Client: My target is the UPF0102 protein SAMN05421820_110175: MALHNELGKRGEGIAREYLEDAGYRILNVNWKYARAEVDVIAEQGGKLIFVEVKTRTSIDYGHPEDFVDRKKEKQLEFASAAYIEMKNHQGEVRFDIIAIVFENKDLYKINHIEDAFWPS

My starting binder is this nanobody: DVQLVESGGGLVQAGGSLRLSCAASGFTSSSNLSYWGRQAPGKGREWVSGIGSDGSDKAYAKSVKGRFTISRDNAKNTLYLQMNNLKPEDTALYYCARLSRHYNLRIYWGQGTQVTVSS

The predicted pose of the binder on its target:
């Protein structure tokens, strides 16, 4: 439990730095609405991007599609609608997954899956 | 081509009820997130309630939870909002919306229907 939380916090920090380095503007982190939480909300080129950050170790790493959690996706979709209305966003949106796969404490790989899922 | 048309608004006394409808046409995909939003005079827009494509997942803003019920009838391509125990602060233009993909993923909005709750 405590180790899992520490890995998740570390992964969220890595994801934010990755996005900033890639030219995204970070709008919110750990944004909460009702019972949902969005790990990162970013903007790039007028597009609003809602990002789910996943942390894994190399021993539990799977295919990118194995990071998809249908319940979390639905929560993210509802939260995104609330954010869009609150900010009066008129442009395009996108849902991404950033997977951080730790090889050990100091070594990790980043897998950024753009447009990873859509409302269903 | 695509269209969302709200109906069922009107004037009602506090404590009363209204049922809003939103008829959708021109959409080619059944996969979508549908929701109701509202905007009170001089206020920002507020998300009210959302529902998934098969009707099983629902969410509500805190201000309306327990009083409002969202539903959909996919055979009629219609979204509903049952509003009970209405309060003056529920006065707003109510509109339906869909988060759907045609080329890019975006929101489509209706024009709205006015709800006015007198004290």
């Amino acid at each position: 439990m405590a180790l899992h939380n520490e890995l998740g916090k570390r992964g969220e920090g890595i994801a934010r730095e990755y996005l900033e380095d890639a030219g995204y503007r970070i709008l919110n982190v750990n944004w909460k609405y009702a019972r949902a939480e969005v790990d990162v909300i970013a903007e790039q080129g007028g597009k609003l991007i809602f990002v789910e950050v996943k942390t894994r170790t190399s021993i539990d790493y799977g295919h990118p599609e194995d990071f998809v959690d249908r319940k979390k996706e639905k929560q993210l979709e509802f939260a995104s609608a609330a954010y869009i209305e609150m900010k009066n966003h008129q442009g395009e949106v996108r849902f991404d997954i950033i997977a951080i796969v730790f090889e050990n404490k100091d070594l990790y790989k980043i897998n950024h899956i753009e447009d990873a899922f859509w409302p269903s | 081509d695509v269209q969302l048309v709200e109906s069922g608004g009107g004037l009602v006394q506090a404590g009363g009820s209204l049922r809003l409808s939103c008829a959708a046409s021109g959409f080619t995909s059944s996969s979508n997130l549908s929701y109701w939003g509202r905007q009170a005079p001089g206020k920002g827009r507020e998300w009210v309630s959302g529902i998934g494509s098969d009707g099983s997942d629902k969410a509500y803003a805190k201000s309306v939870k327990g009083r409002f019920t969202i539903s959909r009838d996919n055979a009629k391509n219609t979204l509903y909002l049952q509003m009970n125990n209405l309060k003056p602060e529920d006065t707003a233009l109510y509109y339906c919306a869909r988060l759907s993909r045609h080329y890019n993923l975006r929101i489509y909005w209706g024009q709205g229907t006015q709800v006015t709750v007198s004290s």

Where does it sit?

Consultant: Numbering each chain sequentially, without an antibody scheme, it covers a helical stretch of the target from Lys74 to Met86, strand residues Val93 and Phe95, and the tail from Asp115 to Ser120. The binder's framework gathers around target Glu85, CDR1 and CDR2 meet the helix and tail, and CDR3 reaches the strand. All structures and outcomes here are computed predictions, not measurements.

Client: For the first round, how does serine 53 to proline rank against the parent, our best design so far?

Consultant: Below it in predicted binding, so the parent stays. Ser53 in CDR2 hydrogen-bonds to the backbone of target Ser120 through both its backbone and its side chain. Proline keeps no stable contact, probably because it has neither an amide hydrogen nor a hydroxyl. Binder Leu99 and Leu105 also lose touch with target Pro119.

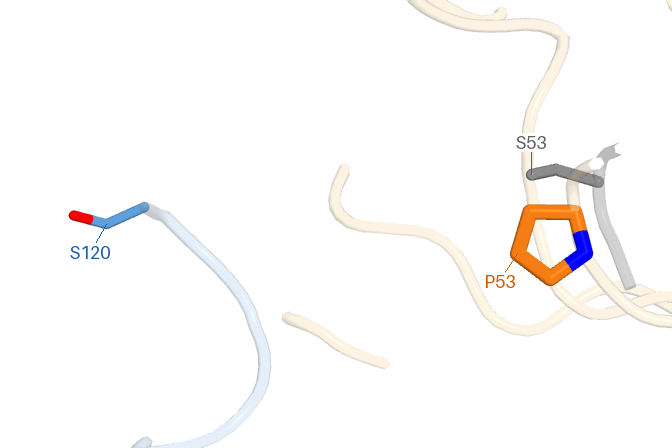
Serine 53 to proline near target Ser120, with the old side chain gray, the new one orange and target residues blue. Each close-up shows one of several predicted models, with close polar atoms joined by dashes; the description keeps to bonds found in a majority of the models.

Client: Would changing glycine 52 to lysine improve our hit?

Consultant: Yes, an improvement is predicted, and this becomes the parent. Gly52 in CDR2 only grazes the target. Lysine forms a salt bridge with target Glu77 and lies against Phe78, while binder Arg45 gains packing with target Asn88. A long, positively tipped side chain seems well suited to an aromatic ring beside an acid.

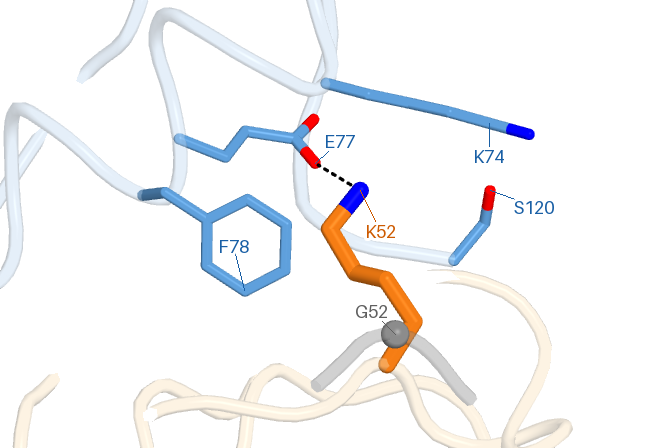
Glycine 52 to lysine, with target Lys74, Glu77, Phe78 and Ser120.

Client: If we change isoleucine 51 to leucine, would binding suffer?

Consultant: Yes, it is expected to, so Ile51 stays. Either residue at this CDR2 position only brushes target Phe78, and the contacts don't explain the loss.

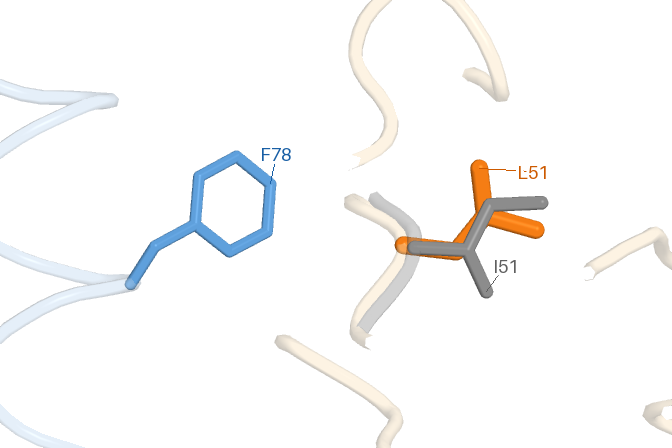
Isoleucine 51 to leucine, with target Phe78.

Client: How does lysine 52 to glycine, together with tyrosine 103 to aspartate, rank?

Consultant: Far below the parent in the predictions, and neither is kept. Going back to glycine removes the salt bridge to target Glu77 and most contact with Phe78, and binder Trp109 leaves target Gln90. Position 103 in CDR3 has no lasting contact either way. Losing the lysine probably matters, given the earlier round, but the aspartate may contribute too.

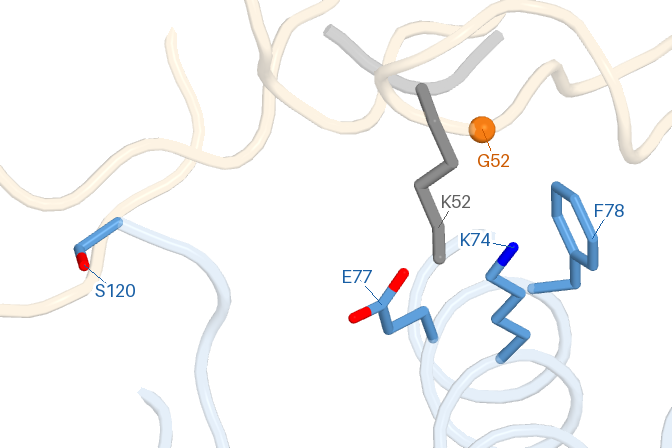
Lysine 52 to glycine, with target Lys74, Glu77, Phe78 and Ser120.

Client: Would leucine 99 to phenylalanine give us a better binder?

Consultant: Yes, modelled binding improves, and Phe99 joins Lys52 in the parent. Leu99 in CDR3 already rests on target Val93, Phe95 and Pro119. Phenylalanine keeps those and also reaches Ala81 and Ile84 on the target's helix. The larger ring appears to fill the hydrophobic space between helix and strand more completely.

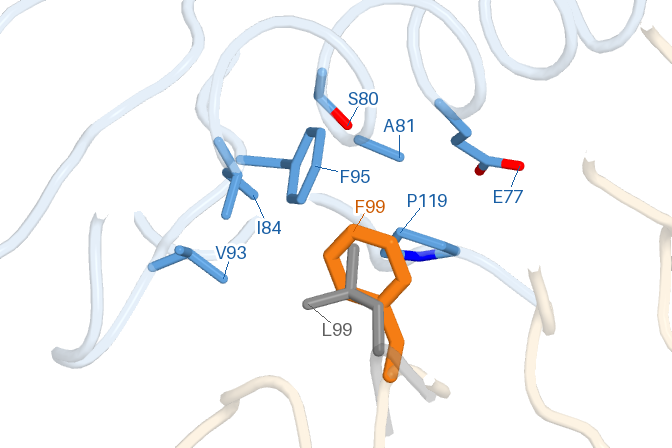
Leucine 99 to phenylalanine, with target residues including Ala81, Ile84, Val93, Phe95 and Pro119.

Client: With tyrosine 35 to glutamate and leucine 105 to glutamine, would binding suffer?

Consultant: Yes, predicted binding suffers badly, so both are dropped. In the parent, Tyr35 in CDR1 touches target Ala81 and hydrogen-bonds to Glu85. Leu105 in CDR3 pairs backbones with target Val93 and nestles against Val93, Phe95 and Trp118. The variant docks differently, with Glu35 bridging to target Arg10 and Gln105 meeting target Tyr108. An acid facing target Glu85 and a polar group on a hydrophobic patch could each disfavor the original pose, but this round can't separate them.

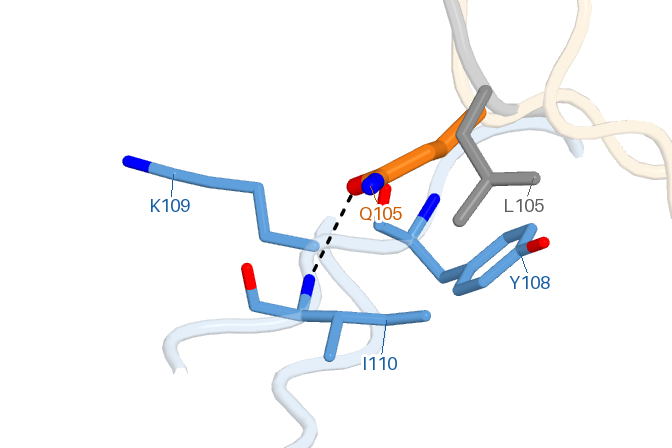
Leucine 105 to glutamine, with the old binder laid onto the new pose near target Tyr108, Lys109 and Ile110.

Client: Where does serine 31 to aspartate rank?

Consultant: Level with the parent in computed binding, so it isn't adopted. Both residues at this CDR1 position just skim target Ser120, which suggests there is little for the charge to gain or disturb.

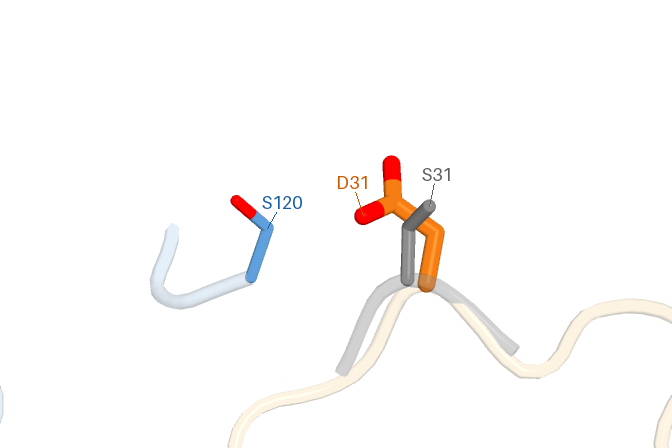
Serine 31 to aspartate, with target Ser120.

Client: Would histidine 102 to aspartate improve our hit?

Consultant: No, it is predicted to be a lateral move, and His102 stays. Although it lies in CDR3, this position holds no consistent target contact with either side chain.

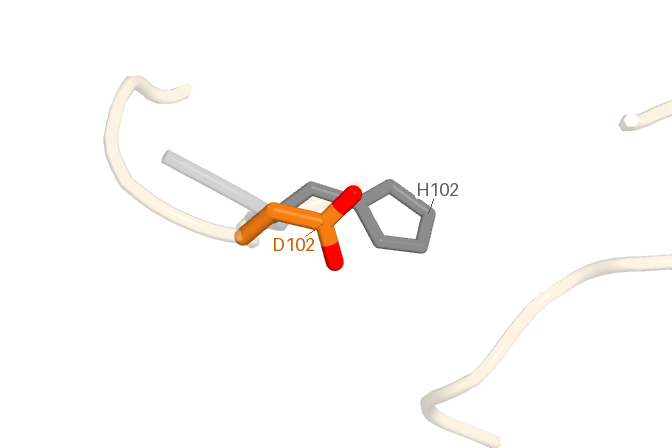
Histidine 102 to aspartate, with no target residue close enough to draw.

Client: Would binding suffer with asparagine 32 to aspartate?

Consultant: Yes, a large loss is predicted, so Asn32 stays. This CDR1 residue lightly touches target Pro119 and Ser120, and aspartate loses even that. Binder Leu33 also comes off target Pro119, and binder Phe99 off target Val93. Perhaps asparagine supports the loop's shape, or the charge is unwelcome by the target's tail. Its slight direct contacts don't explain so large a drop.

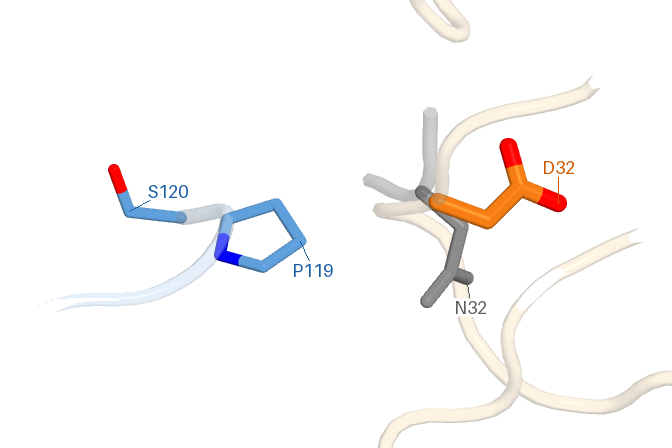
Asparagine 32 to aspartate, with target Pro119 and Ser120.

Client: How does arginine 106 to tyrosine compare with the parent?

Consultant: About level in the predictions, so the parent stands. Arg106 in CDR3 hydrogen-bonds to the backbone of target Gln90, whereas tyrosine leans on target Gly91 and Glu92. Meanwhile binder Phe99 loses target Val93 and Phe95, and binder Asn104 loses its hydrogen bond to target Glu92. The new packing may offset those losses.

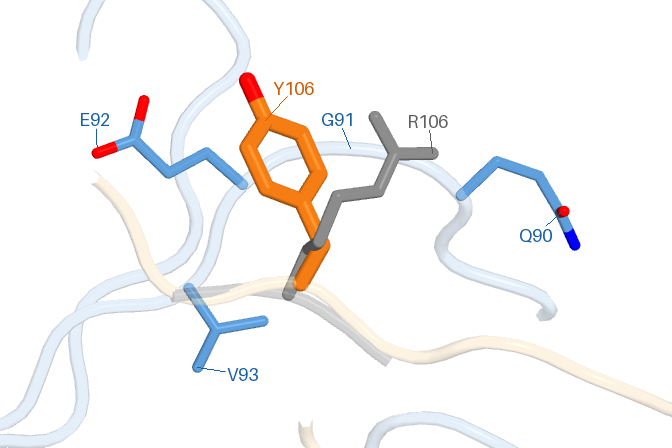
Arginine 106 to tyrosine, with target Gln90, Gly91, Glu92 and Val93.

Client: Would arginine 101 to tryptophan be an improvement?

Consultant: No, it is a major predicted setback and isn't kept. Arg101 in CDR3 forms a salt bridge with target Asp115, which tryptophan cannot do. The variant can't be placed reliably on the target, so its contacts are unknown.

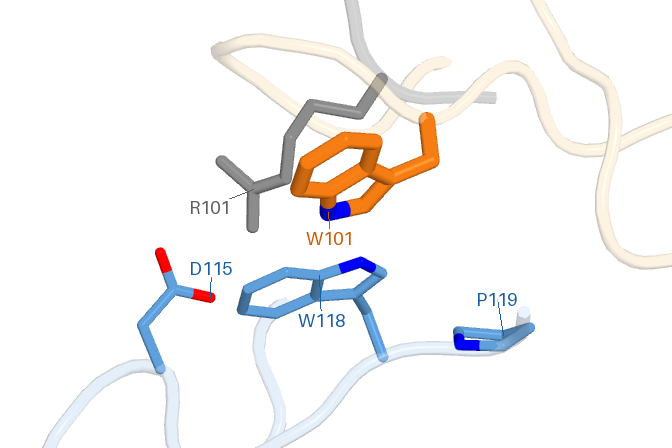
Arginine 101 to tryptophan, with target Asp115, Trp118 and Pro119.

Client: And with arginine 101 to methionine, would binding suffer?

Consultant: Yes, modelled binding falls sharply, and Arg101 stays. Methionine lies against target Trp118 but gives up the bridge to Asp115. Binder Leu33 also loses target Pro119, and binder Phe99 loses target Ala81 and Ile84. Since both a bulky and a flexible neutral replacement fare poorly, the positive charge is probably what counts.

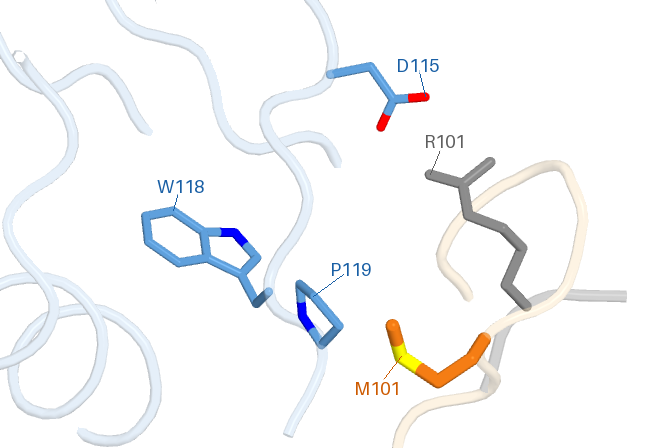
Arginine 101 to methionine, with target Asp115, Trp118 and Pro119.

Client: How does leucine 105 to alanine, with isoleucine 107 to valine, rank?

Consultant: Above the parent in predicted binding, and both CDR3 changes carry forward. Ala105 gives up packing against target Val93 and Phe95, but keeps the backbone bond to Val93 and the contact with Trp118. Val107 touches target Ile84, as isoleucine does.

Elsewhere, binder Leu33 gains a backbone bond to target Pro119, and binder Phe99 and Trp109 reach target Trp118 and Ile84 respectively, though binder Asn104 loses its hydrogen bond to target Glu92. Smaller side chains may let their neighbors settle closer, but neither change can be credited alone.

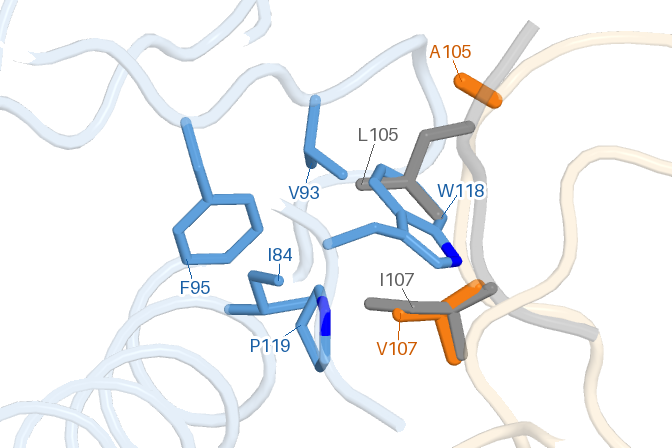
Leucine 105 to alanine and isoleucine 107 to valine, with target Ile84, Val93, Phe95, Trp118 and Pro119.

Client: Would leucine 33 to phenylalanine improve on that?

Consultant: No, it is a sideways step in the predictions, so Leu33 stays. Both side chains at this CDR1 position contact target Phe78, Pro119 and Ser120. Phenylalanine adds target Glu77 but loses the backbone bond to Pro119, plausibly an even trade.

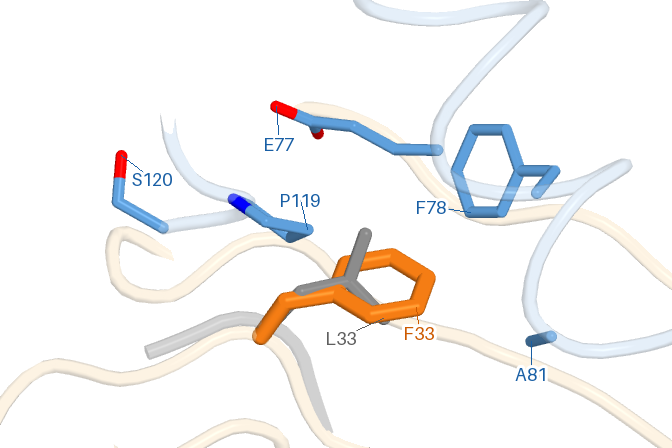
Leucine 33 to phenylalanine, with target Glu77, Phe78, Ala81, Pro119 and Ser120.

Client: If we change alanine 105 to proline, would binding suffer?

Consultant: No, it is expected to hold steady, and the parent keeps Ala105. Proline retains the backbone bond to target Val93 and the contact with Trp118, and adds Glu92, while binder Leu33 slips off target Ser120. Proline can't donate a backbone hydrogen bond, so position 105 presumably accepts this one through its carbonyl.

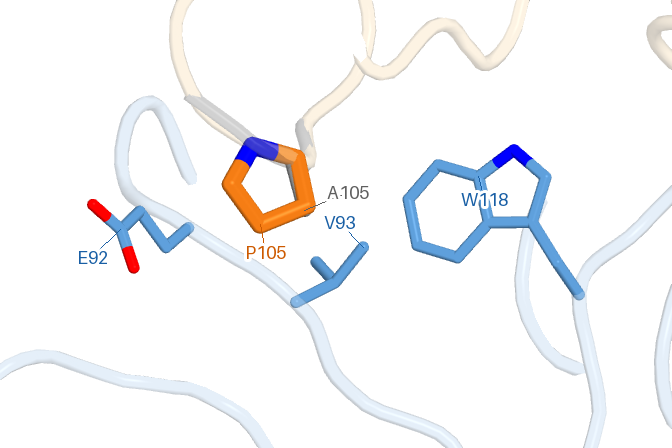
Alanine 105 to proline, with target Glu92, Val93 and Trp118.

Client: Where does phenylalanine 99 to threonine rank?

Consultant: Far below the parent in computed binding, so Phe99 stays. Its ring touches target Ala81, Ile84, Val93, Phe95, Trp118 and Pro119. With threonine, no dependable binding arrangement emerges. A small polar side chain probably leaves that hydrophobic space unfilled.

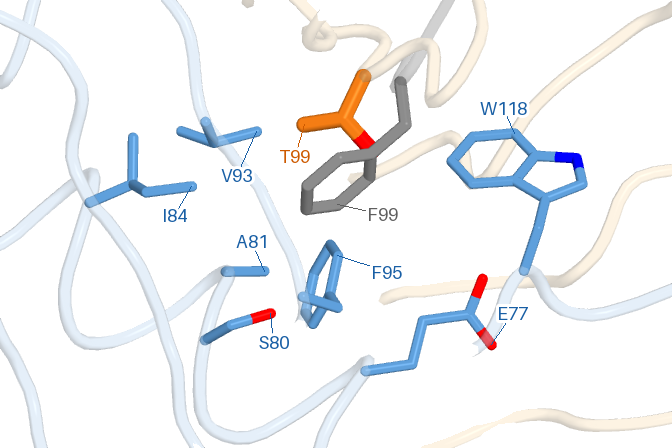
Phenylalanine 99 to threonine, with target residues including Ala81, Ile84, Val93, Phe95 and Trp118.

Client: Which design comes out best overall?

Consultant: The one carrying Lys52, Phe99, Ala105 and Val107. It is predicted to bind far better than the start, and its interface is modelled with confidence. Its sequence is: DVQLVESGGGLVQAGGSLRLSCAASGFTSSSNLSYWGRQAPGKGREWVSGIKSDGSDKAYAKSVKGRFTISRDNAKNTLYLQMNNLKPEDTALYYCARFSRHYNARVYWGQGTQVTVSS

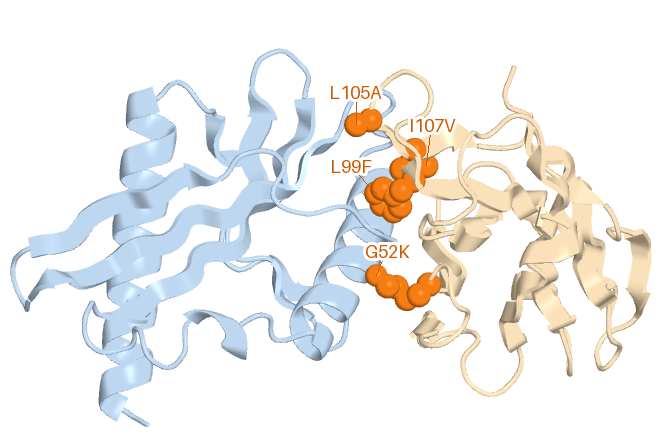
The final complex, with the target pale blue, the binder pale orange and side chains that differ from the start as orange spheres.

Client: So what does this target want from a binder?

Consultant: The predictions favor a large hydrophobic residue at binder position 99, with phenylalanine the best tried, where the target's helix, strand and tail meet. They also favor positive charges facing target acids: Lys52 for Glu77 and Arg101 for Asp115. The smaller pair Ala105 and Val107 is preferred, with the backbone bond to target Val93 preserved.

The modelled interface also rests on binder Tyr35, Arg45, Tyr95 and Trp109 around target Glu85, and on binder Trp47 against the helix, though none is varied alone. Binder Leu33 and Ser53 hold the target's tail through backbone bonds.

The changes tried at binder positions 31, 33, 102 and 106 make little difference. The predictions argue against proline at 53, a small polar residue at 99, neutral replacements at 101, and Glu35 combined with Gln105. They also favor keeping Asn32 and Ile51, where similarly sized replacements do harm despite very little target contact.